The surface this binder covers lies on the tail tube GTA-gp10-like protein from Hyphomicrobiales, and most of it is helical. Greasy and aromatic side chains fill its middle, with polar and charged groups and a few loops around them. Every statement about binding here rests on how a computed interface scores; the structures are modelled too, and nothing has been measured.

Target sequence: MSTLSVNGARGEVALRVGGVDLVIAAEIGRLAAVSTALECKSFIDLYQRLLGAEVAATMAAIQHLTVKGDAGQAVQELRLTDFTACKNAFTAALMHHVGEDAGKDAAVKEGETATKKSPSPSETG

Starting binder, a nanobody: QVQLAESGGGLVQAGGSLRLSCAASGRTSSILLMGWFRQAPGKERDFVAGIVVSTNNTYYADSVKGRFTITRDNYKNTLYLQMDSLKPEDTAVYYCKGITLIPALDRAYSVWGQGTLVTVSS

Structure prediction before any mutation:
């Protein structure tokens, strides 16, 4: 049982690694940090490596997706028996966050061919 | 483009069972993840169960583990949620969610069904 509060409505997910309780979230900025750390070729590459529970991807995800708890200690205590829990937590976190804003623009303006031109959203935040 | 359509909701007595279905149509070969969420009156939408399409690995919220079973029929592109030993606290609108990949754009997006109401009476 984790003593850390978990805001499921915001996509937070509990994860226990070794003896360390964490809360993770797959926020876009955190996913970008994981991708950079792993030198991923794409976000799709990142998603597949996280869901496959690769060792390096699992360690990077614990370090960068953690919003509460001691991520550094968790990485030190990571054991092979923890990888299923990590994969479960990463899957749940991705289910909450990945593609959240695509429903607003993909259903209306974007056939997959219509966005070959790349005017990304130009406004700040 | 992927569309999701849920069915199978209804009224059931505590201890009973229901099976929800979520039919996927469109470019279903691009679906990476599928799952079920639920939203009880006055509460936030909560994760219930999910499945990784390529491996059929399944994941469950603690509150439903052992009572609910998520499965997928690849030929019908249909996701199922078998709900057994239902409790009044399972009363909610149940939503199907899919996460799809667009490799040419290096993007993923989510799609939601419209929801199906499950009411569990005492």
């Amino acid at each position: 049982m984790s003593t850390l509060s978990v805001n499921g409505a915001r996509g937070e997910v509990a994860l226990r690694v070794g003896g360390v309780d964490l809360v993770i979230a797959a926020e876009i900025g955190r996913l970008a940090a994981v991708s950079t750390a792993l030198e991923c070729k794409s976000f799709i590459d990142l998603y597949q490596r996280l869901l496959g529970a690769e060792v390096a991807a699992t360690m990077a995800a614990i370090q960068h997706l953690t919003v509460k708890g001691d991520a550094g200690q968790a990485v030190q205590e990571l054991r092979l028996t923890d990888f299923t829990a990590c994969k479960n937590a990463f899957t749940a976190a991705l289910m909450h966050h990945v593609g959240e804003d695509a429903g607003k623009d993909a259903a209306v303006k974007e056939g997959e061919t219509a966005t070959k031109k790349s005017p990304s959203p130009s406004e700040t935040g | 483009q992927v569309q999701l359509a849920e069915s199978g909701g209804g009224l059931v007595q505590a201890g009973g069972s229901l099976r929800l279905s979520c039919a996927a149509s469109g470019r279903t070969s691009s679906i990476l993840l599928m799952g079920w969420f639920r939203q009880a009156p006055g509460k936030e939408r909560d994760f219930v169960a999910g499945i990784v399409v390529s491996t059929n690995n399944t994941y469950y919220a603690d509150s439903v583990k052992g009572r609910f079973t998520i499965t997928r029929d690849n030929y019908k592109n249909t996701l199922y949620l078998q709900m057994d030993s239902l409790k009044p606290e399972d009363t909610a609108v149940y939503y199907c969610k899919g996460i799809t990949l667009i490799p040419a754009l290096d993007r993923a997006y989510s799609v939601w069904g419209q929801g199906t109401l499950v009411t569990v009476s005492s």

Residue numbers simply count along each chain, not along an antibody numbering scheme. In the starting model, the binder's first loop (CDR1) places Leu32 on target Leu51 and Leu33 on target Met95. In the second loop (CDR2), Tyr59 lies on target Asn88. The third (CDR3) is the busiest: Lys97 pairs with target Glu100, Leu101 rests on target Ile44, and the side chain of Asp106 hydrogen-bonds to the backbone of target Phe43 and Ile44.

The p.Asp106Phe mutant is built from this starting design, the first to hold the place of best design so far. Toward the target, it is predicted to be by far the weaker binder. Asp106, in CDR3, touches target Ser42 and Phe43 as well as making its backbone hydrogen bonds. With Phe106 the model finds no reliable placement, so there are no new contacts to read. A likely reason is that phenylalanine's side chain cannot form those hydrogen bonds. The starting design stays.

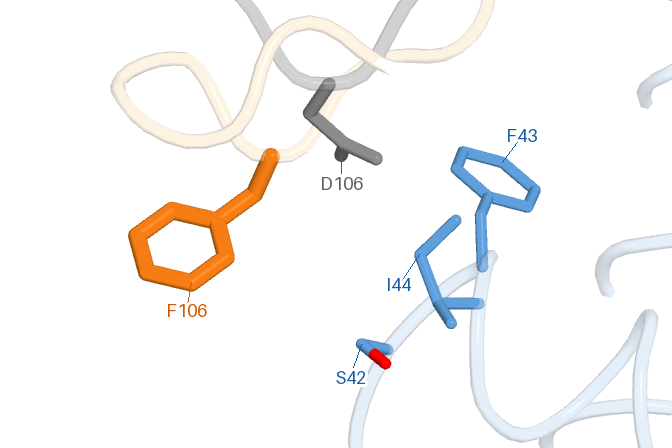
Close-up of p.Asp106Phe, with the old side chain in gray, the new one in orange, and target residues Ser42, Phe43 and Ile44 in blue. Throughout, dashed lines are the polar contacts of just the one model drawn; the text follows the consensus of the predictions, so the two can differ.

With p.Leu101Tyr on the binder, predicted binding goes up against the best design so far. Leu101, in CDR3, rests on target Ile44 alone; Tyr101 covers both Phe43 and Ile44. The pose shifts, and CDR1 moves from target Leu51 toward Ile44 and Tyr47, where the backbone of Leu32 gains a hydrogen bond. The larger aromatic side chain probably suits this greasy patch better. Tyr101 is carried forward.

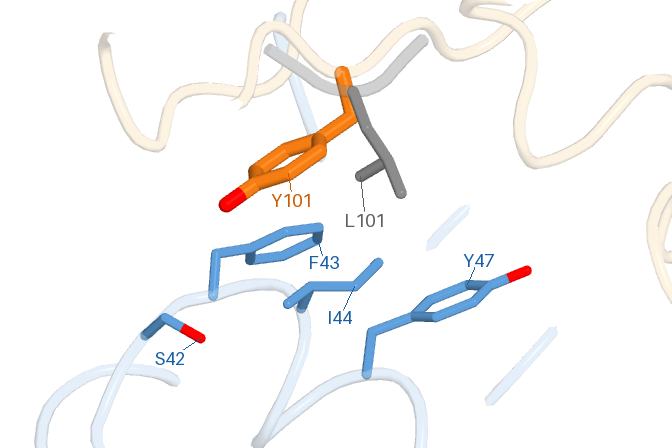
Close-up of p.Leu101Tyr, with target residues Ser42, Phe43, Ile44 and Tyr47.

The p.Leu33Trp mutation is expected to weaken binding greatly. Leu33, in CDR1, now sits against target Tyr47 and Met95. The tryptophan mutant gives no dependable pose, so its contacts cannot be compared. Tryptophan is much bulkier than leucine, and the space here may be too small for it. Leu33 stays.

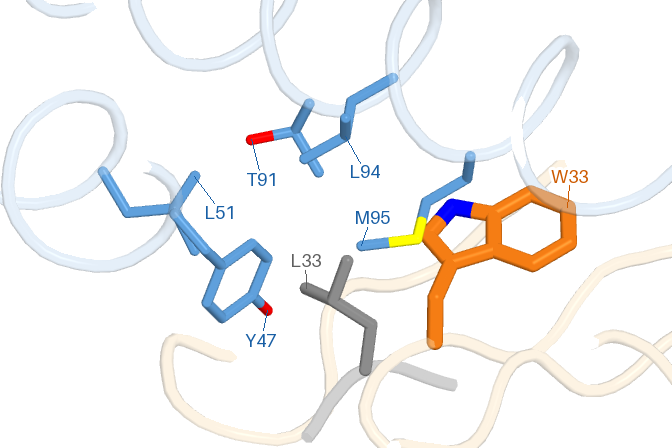
Close-up of p.Leu33Trp, with target residues Tyr47, Leu51, Thr91, Leu94 and Met95.

The predicted effect of p.Val52Thr together with p.Tyr101Phe, judged against the best design so far, is a reduction. Val52, in CDR2, only grazes the target, while Thr52 settles on target Thr91. In CDR3, Phe101 keeps the contacts of Tyr101 with Phe43 and Ile44. The pose shifts, however, and hydrogen bonds from Lys97 to the backbone of target His96 and from Ser110 to target Glu100 disappear, as does Tyr59's contact with Asn88. Those losses may explain the drop, but the two mutations cannot be separated. Neither is kept.

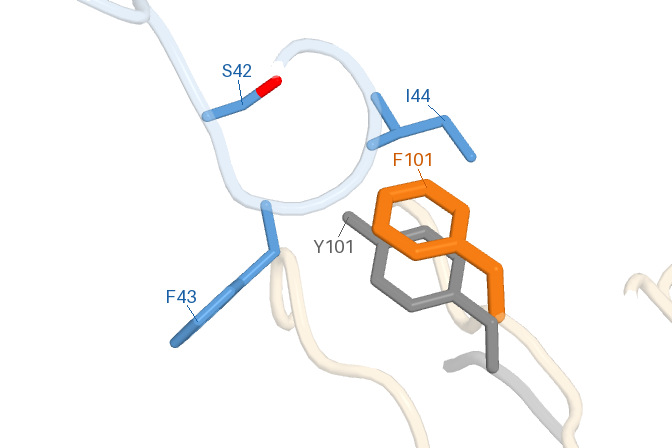
Close-up of p.Tyr101Phe, with target residues Ser42, Phe43 and Ile44.

The p.Val52Asn mutant is built from the best design so far. Toward the target, it is predicted to be neither stronger nor weaker. Val52 has only marginal contact with target Tyr47, Leu51 and Thr91, and Asn52 has even less, limited to Leu51. A side chain that contributes little can probably be exchanged at little cost. Val52 remains.

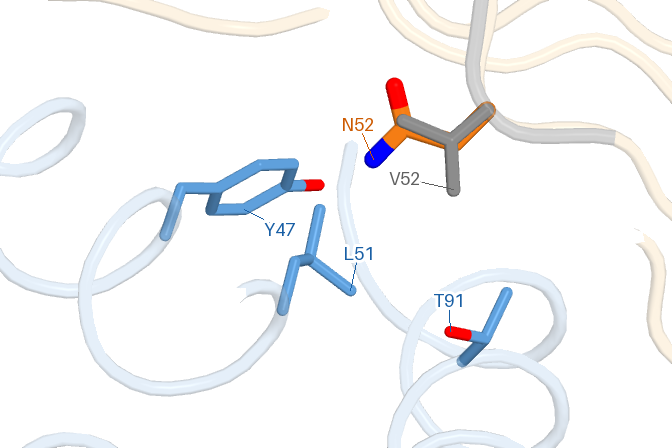
Close-up of p.Val52Asn, with target residues Tyr47, Leu51 and Thr91.

With p.Ala108Asp on the binder, predicted binding goes down against the best design so far. Ala108, in CDR3, lies on target Phe43. Asp108 keeps that contact, adds Tyr47, and hydrogen-bonds to Tyr47 and His97. Yet the pose shifts, costing the salt bridge between Lys97 and target Glu100, the contact of Ile99 with Val98, and the backbone hydrogen bond from Leu32 to Tyr47. The new polar contacts probably do not repay those losses. Ala108 stays.

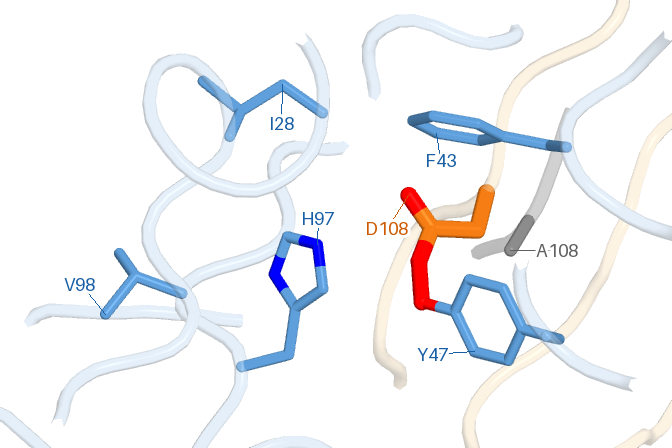
Close-up of p.Ala108Asp, with target residues Ile28, Phe43, Tyr47, His97 and Val98.

The paired mutations p.Arg107Glu and p.Ala108Gln are expected to weaken binding greatly. Both sit in CDR3: Arg107 has no lasting contact with the target, while Ala108 touches Phe43. The mutant yields no trustworthy pose. The first mutation reverses a charge and the second adds a larger polar side chain, but the contacts do not show which matters. Both are dropped.

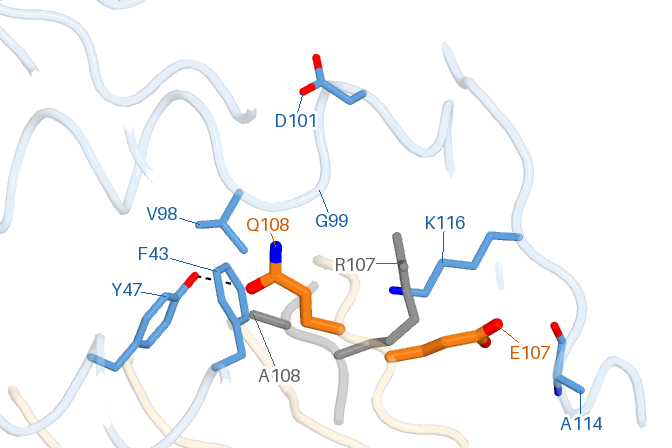
Close-up of p.Ala108Gln and p.Arg107Glu, with target residues including Phe43, Tyr47, Val98, Gly99 and Asp101.

The predicted effect of p.Arg107Lys on binding, judged against the best design so far, is neutral. Neither Arg107 nor Lys107 holds a steady contact with the target from this CDR3 position. The mutation also preserves the positive charge, so little change is unsurprising. Arg107 is retained.

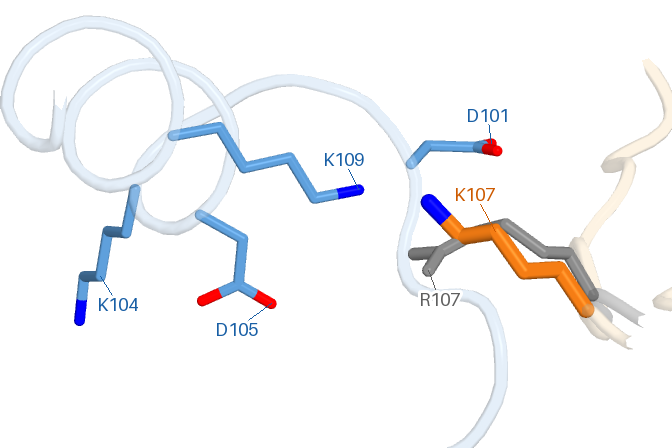
Close-up of p.Arg107Lys, with target residues Asp101, Lys104, Asp105 and Lys109.

The mutant carrying p.Ile99Leu and p.Asp106Ala is built from the best design so far. Toward the target, it is predicted to be much the weaker binder. In CDR3, Ile99 rests on target Met95 and Val98, while Asp106 touches Ser42 and hydrogen-bonds to the backbone of Phe43. The model no longer places this mutant with any confidence. Alanine cannot make the aspartate's side-chain hydrogen bond, which may contribute, but the pair leaves each mutation's share unknown. Neither is adopted.

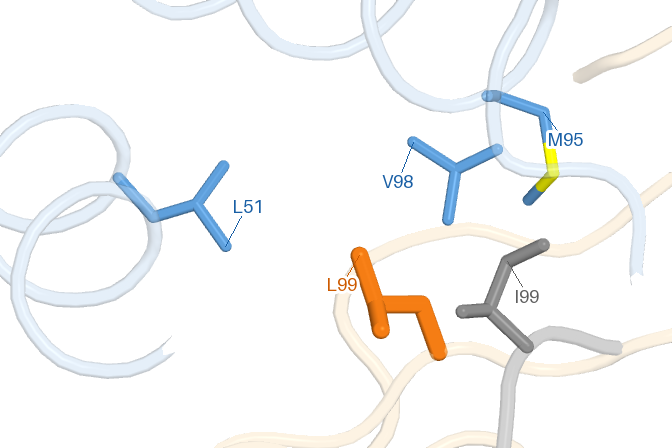
Close-up of p.Ile99Leu, with target residues Leu51, Met95 and Val98.

With p.Ser110Gly on the binder, predicted binding stays flat against the best design so far. Ser110, at the end of CDR3, touches target Gly99 and hydrogen-bonds to Glu100. Gly110 has no side chain to do this, but its backbone hydrogen-bonds with the backbone of Gly99. Lys97 also loses its packing against Met95. The new backbone bond may offset what is lost. Ser110 stays.

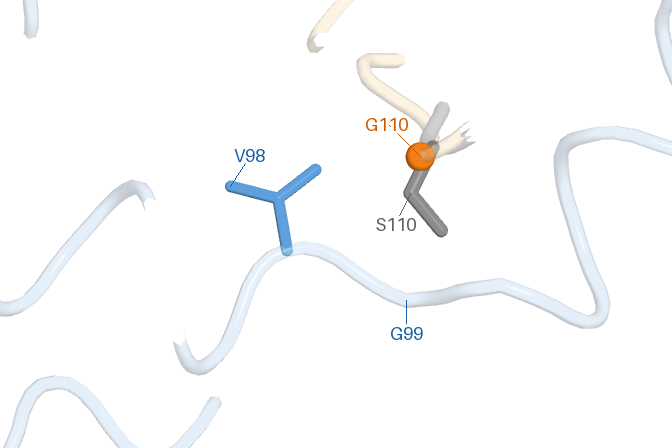
Close-up of p.Ser110Gly, with the old binder laid onto the new pose and target residues Val98 and Gly99.

The p.Leu33Tyr mutation is expected to weaken binding greatly. This CDR1 leucine touches target Tyr47 and Met95, and replacing it with tyrosine leaves no pose worth trusting. As with tryptophan here, a larger aromatic side chain may not fit. Leu33 is kept.

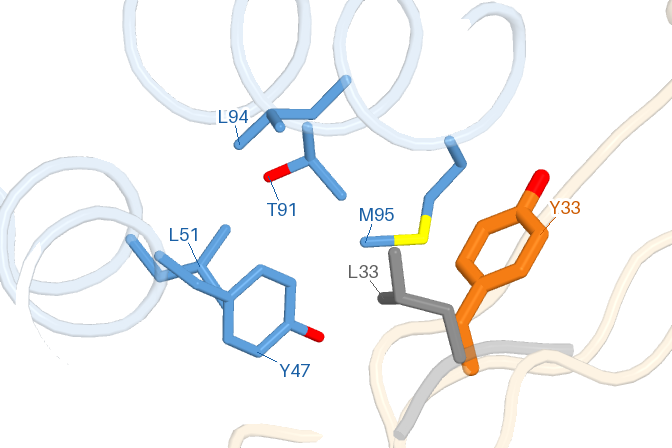
Close-up of p.Leu33Tyr, with target residues Tyr47, Leu51, Thr91, Leu94 and Met95.

The predicted effect of p.Tyr59Met with p.Tyr101Ser, judged against the best design so far, is a reduction. In CDR2, Met59 keeps Tyr59's contacts with target Asn88, Thr91 and Ala92 but loses Met95. In CDR3, Ser101 holds on to Ile44 and gives up Phe43. The pose shifts, and Leu32 loses both its contact with Ile44 and its backbone hydrogen bond to Tyr47. Less aromatic surface may be part of the cause, though the mutations are not tested separately. Both tyrosines remain.

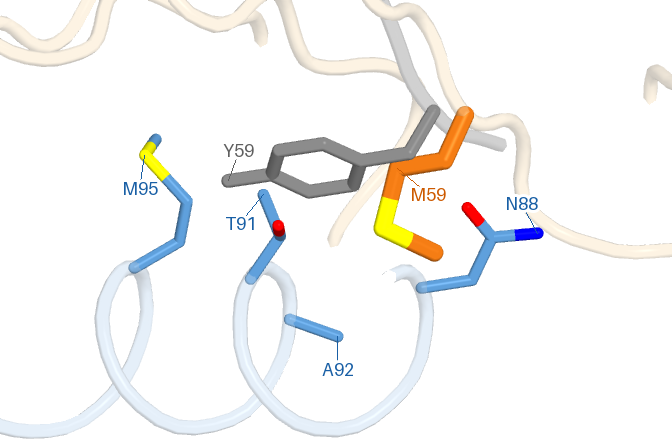
Close-up of p.Tyr59Met, with target residues Asn88, Thr91, Ala92 and Met95.

The p.Ile99Val mutant is built from the best design so far. Toward the target, it is predicted to be neither stronger nor weaker. In CDR3, Val99 keeps the contact with target Val98 but loses Met95. Lys97 and Ser110 also lose their polar contacts with Glu100. Valine is greasy like isoleucine and only slightly smaller, but the contacts alone do not explain why so many losses leave the prediction level. Ile99 stays.

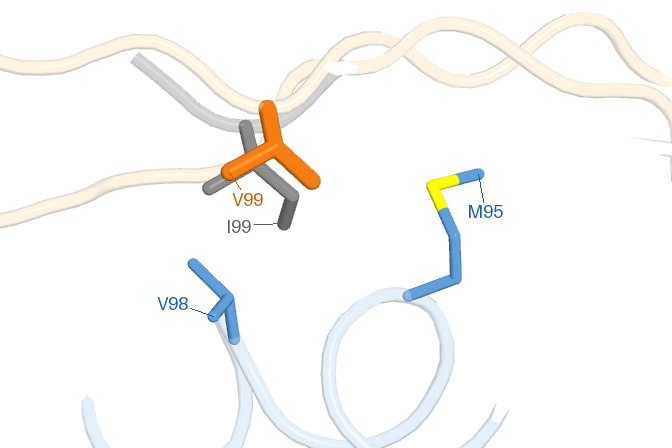
Close-up of p.Ile99Val, with target residues Met95 and Val98.

With p.Leu33Phe on the binder, predicted binding goes down against the best design so far. Phe33 keeps the CDR1 leucine's contacts with target Tyr47 and Met95 and adds Leu94. The pose shifts, though, and framework residue Phe37 comes away from Met95 and His96. The bigger ring probably gains local contact at the expense of its surroundings. Leu33 remains.

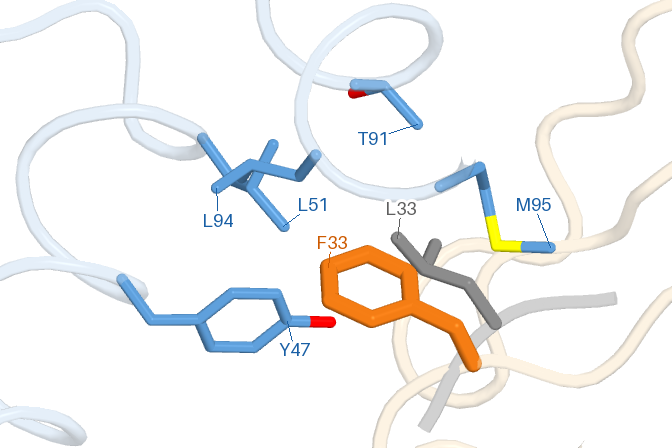
Close-up of p.Leu33Phe, with target residues Tyr47, Leu51, Thr91, Leu94 and Met95.

The p.Gly35Met mutation is expected to weaken binding greatly. Gly35, in CDR1, makes only marginal contact with target Met95. No reliable pose emerges with methionine. Glycine has no side chain, so a long one in its place may simply lack room. Gly35 stays.

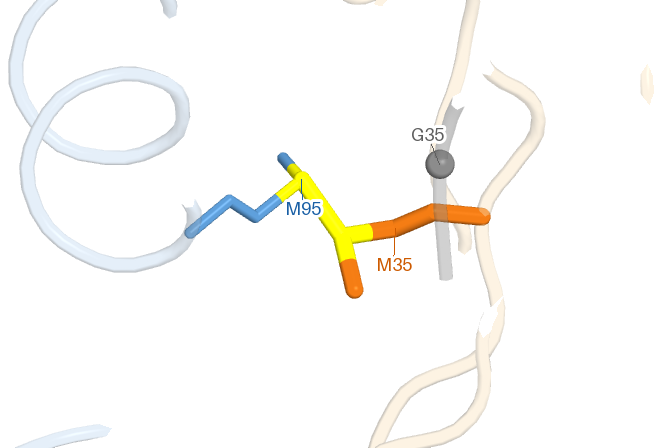
Close-up of p.Gly35Met, with target residue Met95.

The predicted effect of p.Asn57Glu with p.Tyr59Arg, judged against the best design so far, is an improvement. Both residues are in CDR2. Asn57 hardly meets target Lys87, whereas Glu57 forms a salt bridge with it. Arg59 gives up Tyr59's contacts with Ala92 and Met95, but hydrogen-bonds to Thr91 and to the backbone of Leu51 and Lys87. It also lies close to Lys87, a like charge that the glutamate may help to balance. Elsewhere, Lys97 loses its salt bridge with Glu100. Added polar contact probably outweighs the losses, with the credit shared. Both mutations are carried forward alongside Tyr101.

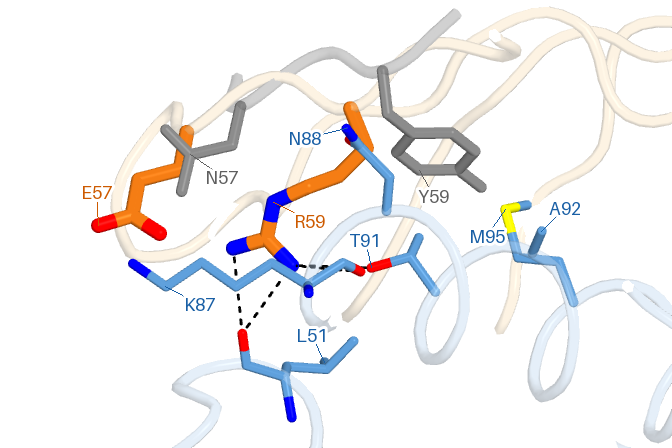
Close-up of p.Tyr59Arg and p.Asn57Glu, with target residues Leu51, Lys87, Asn88, Thr91, Ala92 and Met95.

The p.Leu32Phe mutant is built from the best design so far. Toward the target, it is predicted to be by far the stronger binder. Leu32, in CDR1, touches target Ile44 and Tyr47; Phe32 keeps both and adds Leu51. The pose shifts, restoring the salt bridge between Lys97 and Glu100 and the contacts of Ser110 with Gly99 and Glu100. A broad aromatic ring probably suits this greasy patch. Phe32 joins Glu57, Arg59 and Tyr101.

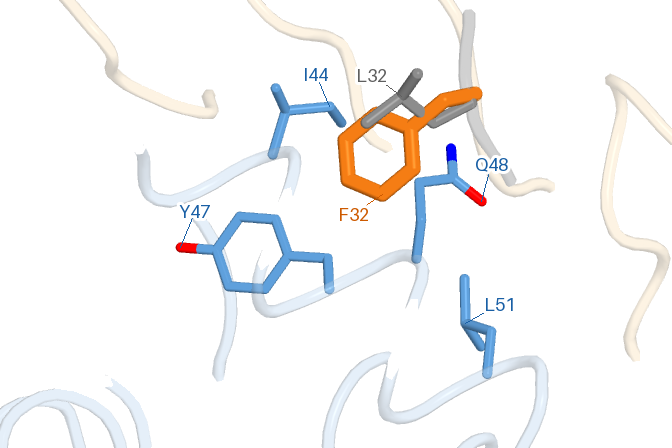
Close-up of p.Leu32Phe, with target residues Ile44, Tyr47, Gln48 and Leu51.

With p.Asp106Glu on the binder, predicted binding goes far down against the best design so far. Asp106, in CDR3, touches target Ser42 and Phe43 and hydrogen-bonds to the backbone of Phe43. Glu106 merely brushes Phe43, and the hydrogen bond is gone. Tyr109 also loses its contact with Ala102. Because the charge is unchanged, the longer side chain is the likelier problem. Asp106 stays.

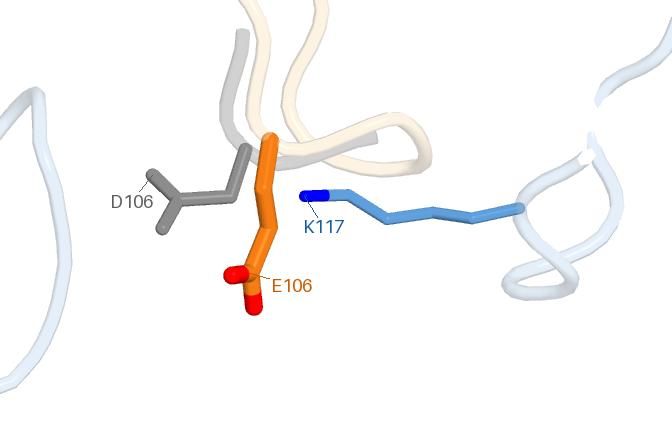
Close-up of p.Asp106Glu, with the old binder laid onto the new pose and target residue Lys117.

The overall best is therefore the design with p.Leu32Phe, p.Asn57Glu, p.Tyr59Arg and p.Leu101Tyr, predicted to bind far better than the starting nanobody.

Final binder: QVQLAESGGGLVQAGGSLRLSCAASGRTSSIFLMGWFRQAPGKERDFVAGIVVSTNETRYADSVKGRFTITRDNYKNTLYLQMDSLKPEDTAVYYCKGITYIPALDRAYSVWGQGTLVTVSS

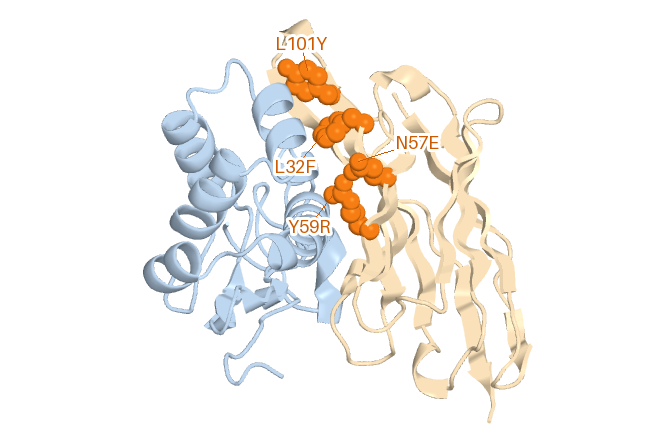
The whole final complex, with the target in pale blue, the binder in pale orange, and the side chains that differ from the start as orange spheres.

What this target wants, as far as the predictions go, is a greasy center with well-placed polar contacts around it. At binder position 32, they favor phenylalanine over leucine against target Ile44, Tyr47 and Leu51. At 101, they favor tyrosine over leucine beside Ile44; the phenylalanine and serine versions score lower, but each arrives with a second mutation, so their own effects remain open.

Position 33 favors leucine. Phenylalanine lowers predicted binding, and tyrosine and tryptophan lower it far more, so larger aromatic side chains are best avoided there. Position 35 favors glycine over methionine, the only alternative tried.

Position 106 favors aspartate, whose side chain reaches the backbone of target Phe43. Phenylalanine and glutamate each cause a large predicted drop, so neither a greasy replacement nor the same charge on a longer side chain will do. Alanine also fares badly, though only in company with a change at 99.

Around target Lys87, the predictions favor glutamate at 57 and arginine at 59 as a pair; which one matters more is unknown. Lys97 meets target Glu100 in the final model, but it was never varied, so its importance is only suggested.

Other positions look more forgiving, at least in the background where they were tried: asparagine at 52, valine at 99, lysine at 107 and glycine at 110 all leave the prediction about level. At 108, the predictions favor small alanine over aspartate, whose new hydrogen bonds come with losses elsewhere. The broader lesson is to judge a mutation by the whole interface it leaves behind, not only by the contacts it adds.